Mutating a nanobody against an NlpC/P60 domain-containing protein

The target is an NlpC/P60 domain-containing protein: MWDAIKYDADKYCCEHFLIDAYKHYTGIDISNKLLTSGFFSASNLRQFVPVIEPSQHTIVLFRDKGKAHVGLWIDGRVLHLEPQGVVWQPLDYIKRDFDRVVFYELSE

The starting nanobody, numbered sequentially along its chain, is: DVQLVESGGGLVQPGGSLRLSCAASGDLGSNAIMGWYRQAPGKQRELVATIVYRGQTSYADSVKGRFTISRDNAKNTVYLQMNSLRPEDTAVYYCNAEVVLNLWSDVDYWGQGTLVTVSS

This is the structural model for those sequences.
Amino acid sequence: MWDAIKYDADKYCCEHFLIDAYKHYTGIDISNKLLTSGFFSASNLRQFVPVIEPSQHTIVLFRDKGKAHVGLWIDGRVLHLEPQGVVWQPLDYIKRDFDRVVFYELSE
Amino acid sequence: DVQLVESGGGLVQPGGSLRLSCAASGDLGSNAIMGWYRQAPGKQRELVATIVYRGQTSYADSVKGRFTISRDNAKNTVYLQMNSLRPEDTAVYYCNAEVVLNLWSDVDYWGQGTLVTVSS
């Protein structure tokens, strides 16, 4: 499905892949929210809010000092882009490289 | 800037209860994740409980069934009800709020801490 996707540190990273994947699965374009300060603000009636447990299409944000990574929760795993390509991996495998993980969902 | 102020700590016998409060000086918004951490002497600070704006909660295994975190969004206050206290719960308890601003930045707010001592 995602075999043609190529990582490019200057042009196409994990956040760009998240936008494309999110639009594919939900039909919603989050590029304005993600690439500006709007990701966590109610510029409209809908905004992303934190949740404790992930569900289908939950955004997964991984953080460590000096780095961040994002993915999309699909069928119990995280779909995300690494330099080697698109991968679909269990959360526990990814999160050991980061200090914390936070889940966000678009509010109703 | 926002300040977090804890209260409710003190000395209590094993099996007793305490209720901690953490008041924020301002509105942290719906994207704030609030929680309680604790640090016993000579140990690393550990997460005790978290709560999100919509009321979902998570707990450390060591406190599940004994502690309850709750939140009053109108008052910008978070609470920790601690029941069935044990000597190993003795620690300084810190309130925390994490506000993720975007993919590359966040703000962590910390209180000054409130001491809980569980001793016979």
């Amino acid at each position: 499905m995602w075999d043609a996707i190529k990582y490019d540190a200057d042009k196409y990273c994990c956040e760009h892949f998240l936008i494309d994947a999110y639009k594919h699965y939900t039909g919603i374009d989050i590029s304005n929210k993600l690439l500006t300060s709007g990701f966590f603000s109610a510029s409209n009636l809908r905004q992303f809010v934190p949740v404790i447990e992930p569900s289908q299409h939950t955004i997964v944000l991984f953080r460590d000092k000096g780095k961040a990574h994002v993915g999309l929760w699909i069928d119990g795993r995280v779909l995300h882009l690494e330099p080697q390509g698109v991968v679909w991996q269990p959360l526990d495998y990814i999160k050991r490289d980061f200090d914390r993980v936070v889940f966000y969902e678009l509010s109703e | 800037d926002v300040q977090l102020v804890e209260s409710g700590g003190g000395l209590v016998q094993p099996g007793g209860s305490l209720r901690l409060s953490c008041a924020a000086s301002g509105d942290l918004g719906s994207n704030a994740i609030m929680g309680w951490y604790r640090q016993a002497p000579g140990k690393q600070r550990e997460l005790v409980a978290t709560i999100v704006y919509r009321g979902q909660t998570s707990y450390a295994d060591s406190v599940k069934g004994r502690f309850t975190i709750s939140r009053d969004n109108a008052k910008n206050t978070v609470y920790l009800q601690m029941n069935s206290l044990r000597p190993e719960d003795t620690a300084v308890y810190y309130c925390n709020a994490e506000v993720v601003l975007n993919l590359w930045s966040d703000v962590d707010y910390w209180g000054q801490g409130t001491l809980v001592t569980v001793s016979s």

Every structure and binding outcome here comes from computation, not from experiment.

1. Owing to T50→R, L101→R and D106→L, the complex is predicted to be neither stronger nor weaker. In CDR3, binder position 106 trades a salt bridge with target R63 for packing against target R63 and R100, while 101 stays peripheral. In CDR2, R50 finds no lasting partner and S58 loses contact with target I52. Gains and losses may cancel. The starting nanobody remains the template, the best design so far, on which each step builds.

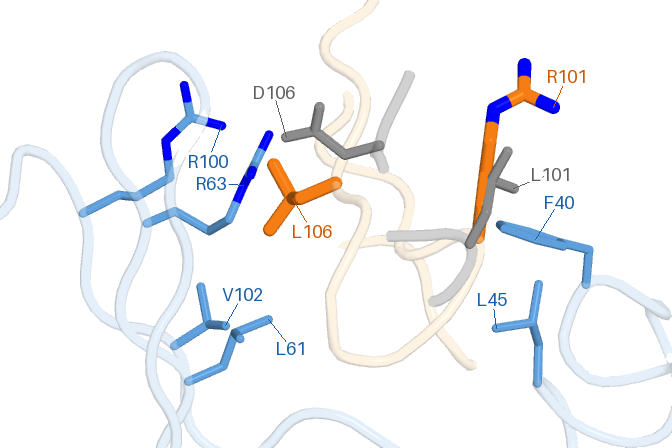
D106→L and L101→R, with old side chains in gray, new ones in orange, and target residues, including F40, R63 and R100, in blue. Here and below, any dashes link polar atoms that lie close in one sampled model; the text follows the consensus of the predictions, so the two can differ.

2. The predicted affinity conferred by D108→W exceeds that of the template. The CDR3 aspartate forms a salt bridge with target R100, whereas tryptophan rests against that arginine, and the backbone of binder N31 gains a hydrogen bond to target Y104. Aromatic rings pair well with arginine's flat, charged end, which may explain the benefit in this setting. The variant becomes the template.

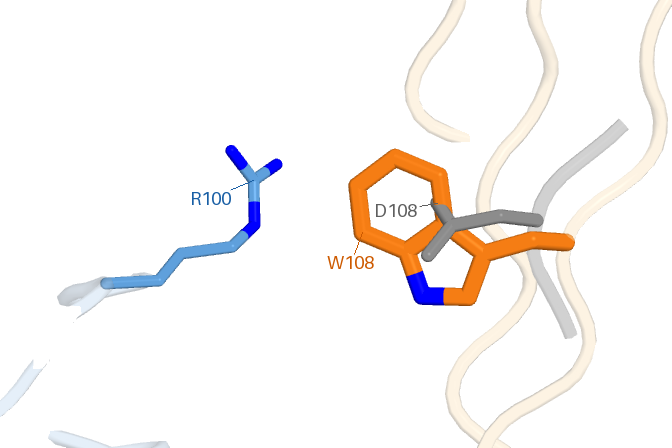
D108→W beside target R100.

3. In the L103→M variant, the modelled bond with the target is about as strong as in the template. This CDR3 residue keeps its backbone hydrogen bond to target R63 and its contact with target V70, while exchanging target L34 for E15. Binder N31 loses its hydrogen bond. Methionine, similarly large and nonpolar, seems a fair substitute, but the template keeps leucine.

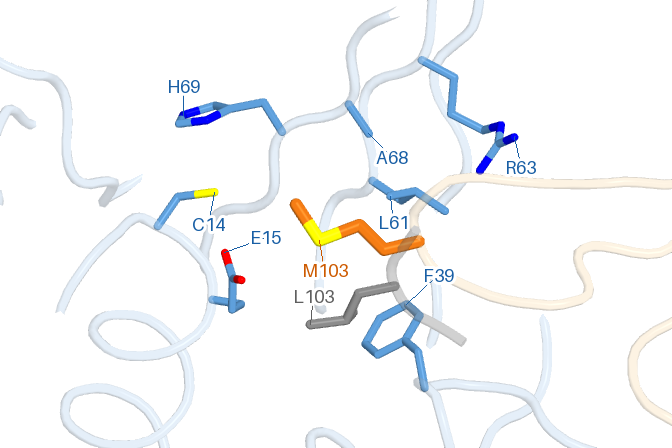
L103→M among target E15, F39, L61 and R63.

4. Against the template, L101→M likely ties on predicted binding. Either side chain at this CDR3 position only grazes target F39 and F40, so there is probably little to gain or lose from the exchange. The mutation is not carried forward.

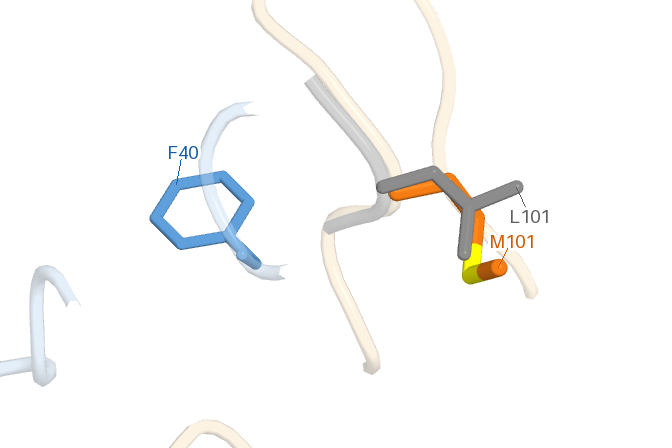
L101→M beside target F40.

5. Owing to E98→Y and V100→D, the modelled complex strengthens. In CDR3, Y98 replaces a salt bridge to target R100 with packing and adds a hydrogen bond to target R63. Binder D100 keeps valine's contacts with target F40 and Y104, and adds contact with target L61, a salt bridge to R63 and a hydrogen bond to Y104. Binder S105 and D106 also make new contacts with R63. Better pairing with the target's arginines is a plausible cause, though neither mutation is tested alone. Both enter the template.

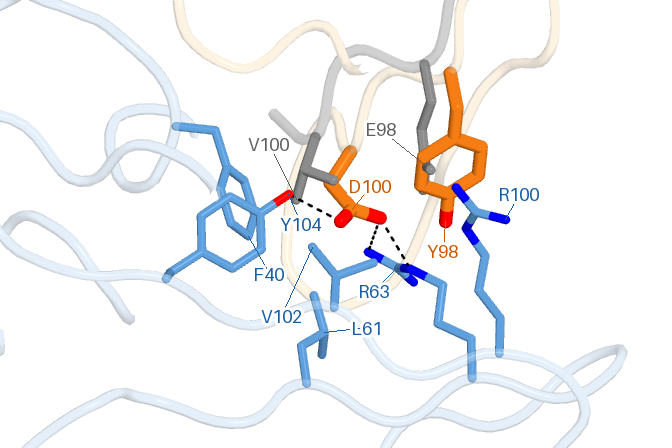
E98→Y and V100→D with target F40, L61, R63, R100 and Y104.

6. The computed affinity conferred by V52→L trails that of the template. In CDR2, valine lies against target P50 and I52. Leucine also reaches target V51, but binder Q56 loses its own contact there; farther off, binder L103 picks up target F39. The contacts do not clearly explain the decline, although the larger side chain may crowd a snug patch. Valine stays.

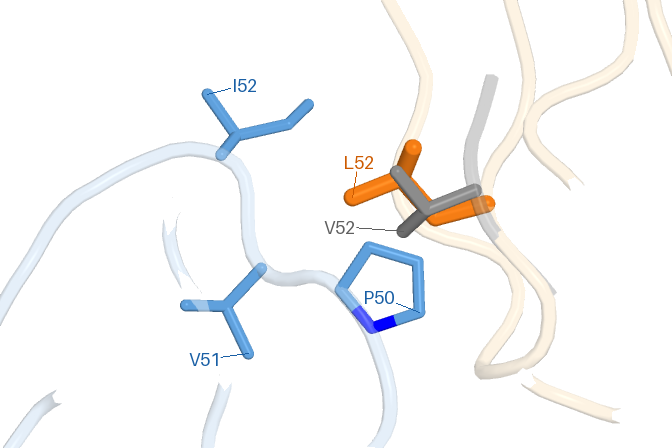
V52→L against target P50, V51 and I52.

7. In the variant with Q56→R, N102→K and D106→E, the bond with the target is predicted to be far weaker than in the template. Beforehand, Q56 in CDR2 touches target V51 and I52 and hydrogen bonds to the I52 backbone. In CDR3, N102 and D106 hold target R63 by a backbone hydrogen bond and a salt bridge. The variant cannot be placed reliably on the target, so its contacts and the mutation responsible are unknown. All three are dropped.

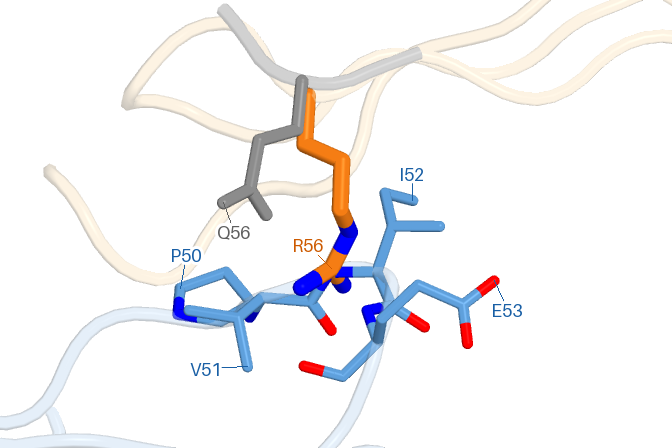
Q56→R, overlaid on the template's pose, near target P50, V51, I52 and E53.

8. Against the template, the combination of I33→Y, Y98→E and L101→G likely loses heavily on predicted binding. In the template, I33 in CDR1 sits against target P50 and V102, Y98 engages both target arginines, and L101 is marginal. No dependable binding arrangement emerges for the variant. Tyrosine may be too bulky at 33, the ring at 98 may be missed, or glycine may loosen CDR3. The template stands.

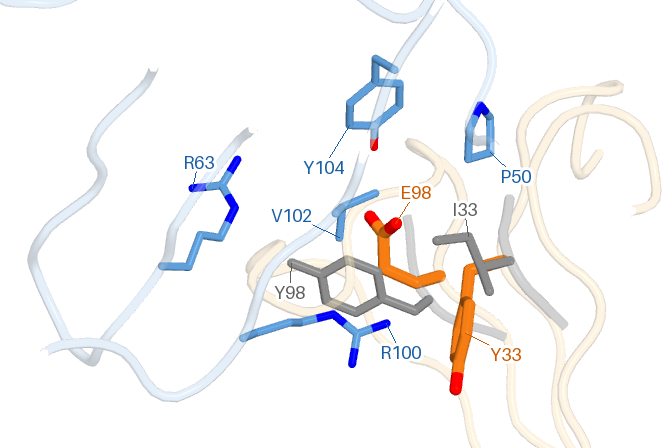
I33→Y and Y98→E, overlaid on the template's pose, near target P50, R63, R100 and V102.

9. With Q56→D, the complex is expected to hold about as well as before. The shorter CDR2 side chain still touches target I52, but gives up target V51 and the hydrogen bond to the I52 backbone. Those two interactions therefore seem dispensable. The template retains glutamine.

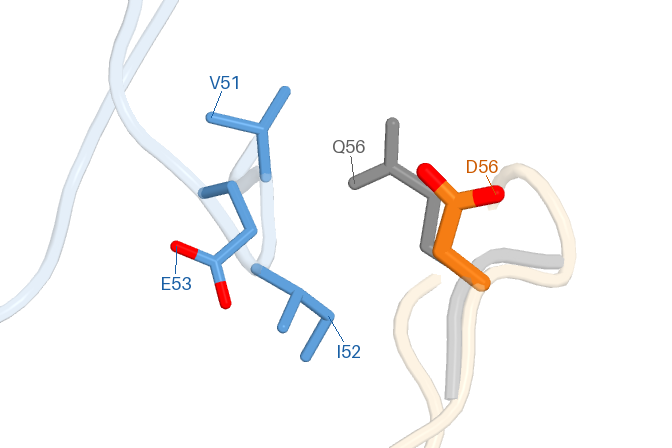
Q56→D beside target V51, I52 and E53.

10. The predicted affinity conferred by W104→D roughly equals that of the template. The CDR3 tryptophan only brushes target E15 and R63, whereas aspartate forms a salt bridge with target K67. Binder L103 gains a backbone hydrogen bond with target A68, but binder D100 loses target L61 and binder S105 loses its bond to target R63. The exchange appears even, and the template is unchanged.

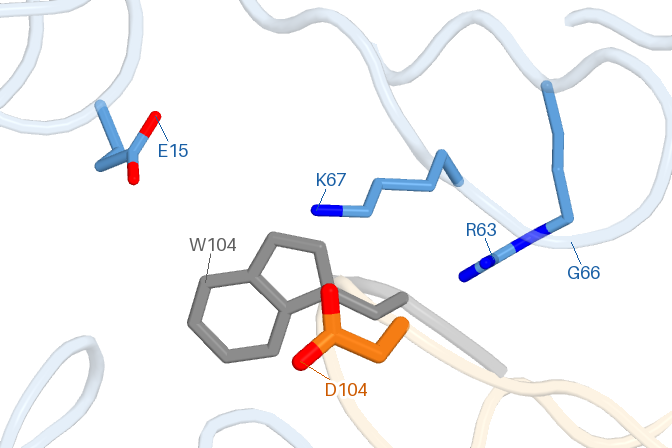
W104→D with target E15, R63, G66 and K67.

11. In the S30→E variant, the modelled bond with the target is far weaker than in the template. The CDR1 serine hydrogen bonds to target Q47, while glutamate loses that bond and merely skims target V49 and P50. One hydrogen bond hardly accounts for so large a drop; placing an unpaired charge beside nonpolar residues may be the greater cost. Serine stays.

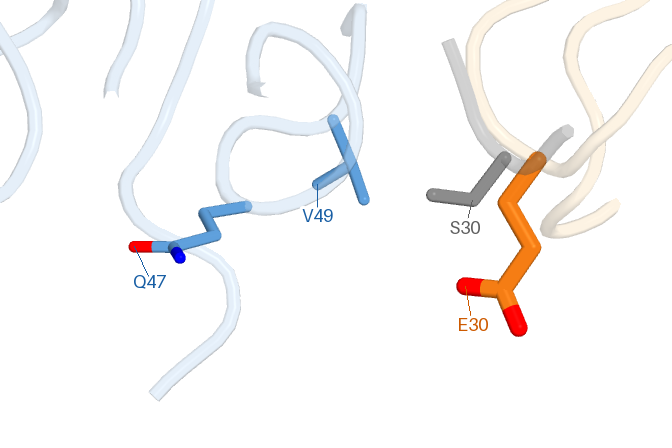
S30→E near target Q47 and V49.

12. Against the template, the set S30→F, N31→I and T57→H likely loses by a wide margin on computed binding. In the template's CDR1, S30 bonds to target Q47 and N31 leans on target F40, while T57 in CDR2 scarcely meets target I52. The variant's position on the target is too uncertain to read contacts from. Added bulk in CDR1 is one possible cause. None of the three is kept.

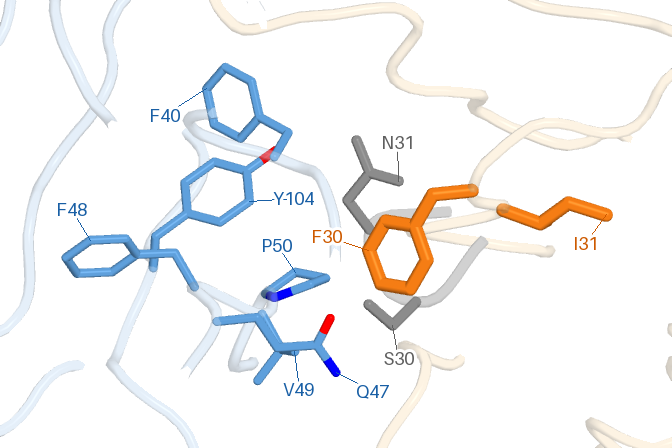
S30→F and N31→I, overlaid on the template's pose, near target F40, Q47 and Y104.

13. With S58→D, D100→V and W108→D, the complex is predicted to stay about as stable as before. Position 58 in CDR2 still touches target I52. Binder V100 keeps the packing but loses the polar links to target R63 and Y104, and D108 restores the salt bridge with target R100. Binder Y98 gains target V102, while it and D106 each lose a contact with target R63. Two earlier mutations are undone at no evident cost, hinting that the retained Y98 matters. The template stays.

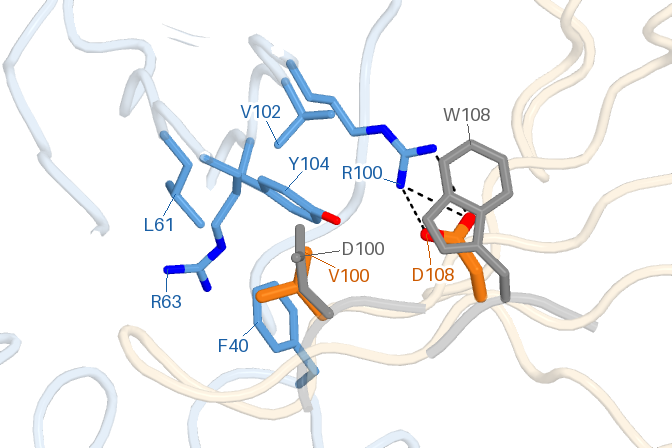
D100→V and W108→D with target F40, L61, R63, R100 and Y104.

14. The expected affinity conferred by Y98→F, N102→R and L103→V falls far below that of the template. All three original CDR3 residues hydrogen bond to target R63, the last two through their backbones. The variant yields no trustworthy structure of the complex. As in step 7, position 102 receives a positive charge, which might be repelled by target R63, but neither step isolates that change. The mutations are discarded.

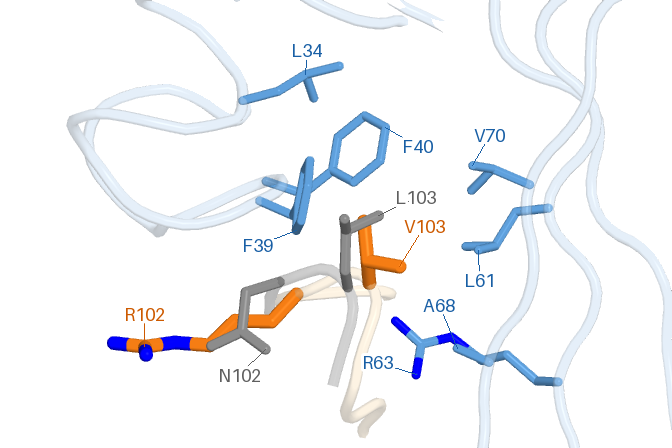
L103→V and N102→R among target L34, F39, F40, R63 and V70.

15. In the N102→S variant, the computed bond with the target is about as strong as in the template. This CDR3 position holds target R63 through its backbone, and serine does the same, which probably explains why another small, neutral side chain is tolerated. The template keeps asparagine.

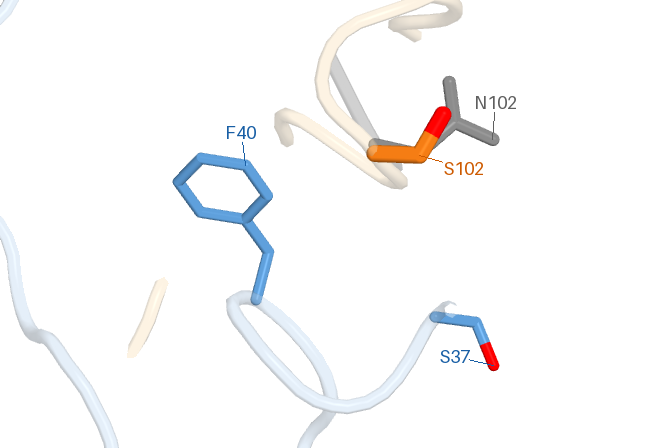
N102→S near target S37 and F40.

16. Against the template, L103→V likely loses on predicted binding. The backbone hydrogen bond from CDR3 to target R63 survives, but the side chain leaves target E15 and L34 and touches F39 instead. Since methionine is tolerated in step 3, this site seems to need more reach than valine offers. The loss is smaller than in step 14, suggesting that the other mutations add to the damage there. Leucine stays.

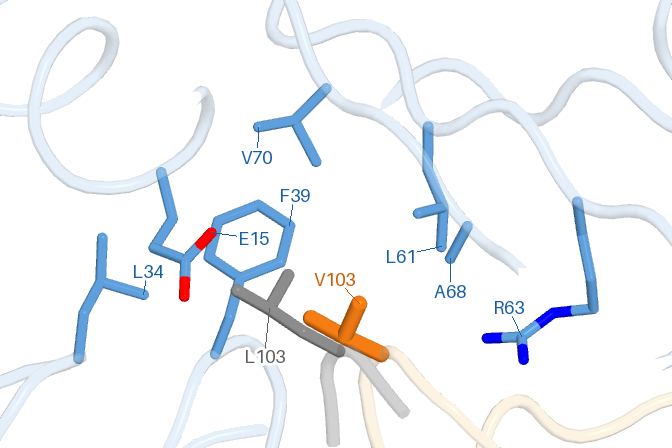
L103→V among target E15, L34, F39 and R63.

17. With S30→I, D100→V and W108→D, the modelled complex holds about as firmly as before. As in step 13, binder V100 loses its polar links, D108 regains its salt bridge, and Y98 trades its bond to target R63 for contact with target V102. In CDR1, I30 rests against target Q47 instead of hydrogen bonding to it. This supports the idea that glutamate itself, more than the missing bond, causes the drop in step 11. The template is unchanged.

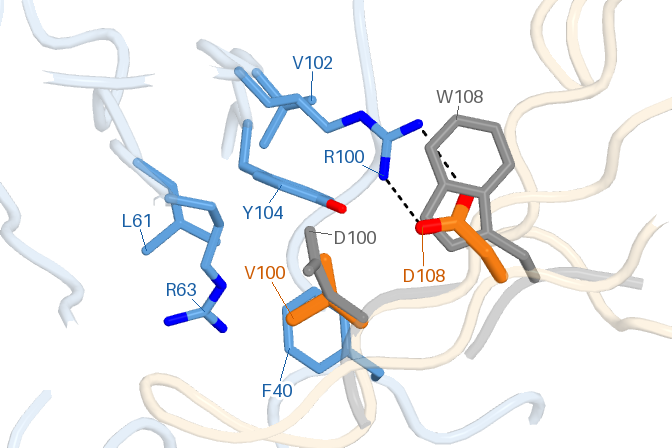
D100→V and W108→D with target F40, R63, R100, V102 and Y104.

18. The predicted affinity conferred by W104→D, D106→Y and W108→D exceeds that of the template. In CDR3, Y106 gives up the salt bridge with target R63 and lies against both R63 and K65. Binder D108 pairs with target R100 again, and D104 only skirts target R63, G66 and K67. Binder L103 gains a backbone hydrogen bond with target A68, while binder T50 and Y98 pick up target I52 and V102, respectively. Both aspartates appear in earlier ties, so Y106 may be decisive, but it is never tested alone. All three are kept.

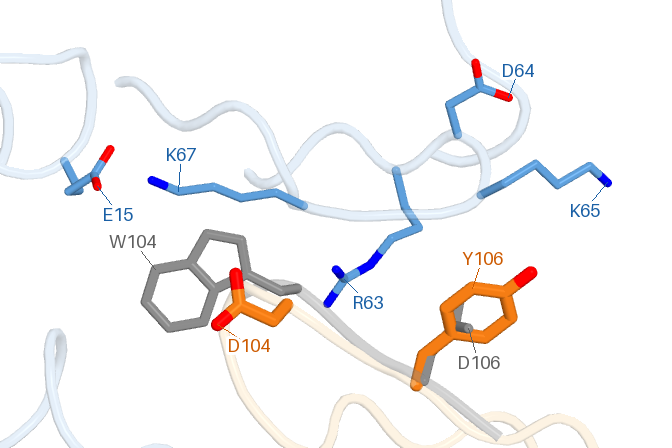
W104→D and D106→Y with target E15, R63, K65 and K67.

The design from step 18 is the best overall, with a confidently modelled interface and far better predicted binding than the starting nanobody. It carries E98→Y, V100→D, W104→D and D106→Y, with position 108 back at its original aspartate.

Its sequence is: DVQLVESGGGLVQPGGSLRLSCAASGDLGSNAIMGWYRQAPGKQRELVATIVYRGQTSYADSVKGRFTISRDNAKNTVYLQMNSLRPEDTAVYYCNAYVDLNLDSYVDYWGQGTLVTVSS

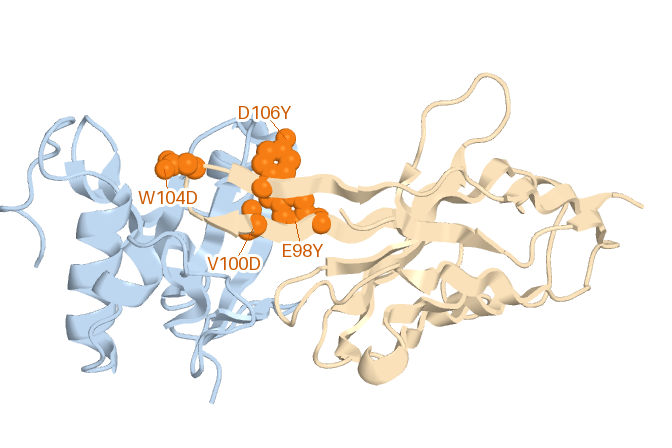
The whole final complex, with the target in pale blue, the binder in pale orange and side chains that differ from the start as orange spheres.

The predictions favor a CDR3 that meets the target's R63 and R100 with a mix of aromatic and acidic side chains. In the best design, each arginine has one of each: binder Y106 and D100 for R63, and binder Y98 and D108 for R100. Most of these arrive in combinations, so the evidence supports the arrangement more than any single residue, and valine at 100 or tryptophan at 108 also serves in some settings. The backbones of binder residues 102, 103 and 105 hold R63 as well. A small, neutral residue suits 102, and a long, nonpolar one such as leucine or methionine suits 103. Binder positions 101 and 104 lie at the margin and tolerate the single mutations tried.

Outside CDR3, the predictions favor keeping the existing fit: binder I33 against target P50 and V102, a compact valine at binder 52 against target P50 to I52, binder N31 against target F40, and an uncharged residue such as serine at binder 30 beside target Q47. Binder T50, R54, Q56 and S58 line the target's V49 to I52 stretch, with 56 also accepting aspartate.

The mutations predicted to weaken binding on their own are glutamate at binder 30, leucine at 52 and valine at 103. Bulky aromatics in CDR1 and a positive charge at binder 102 are also best avoided, although they appear only alongside other mutations.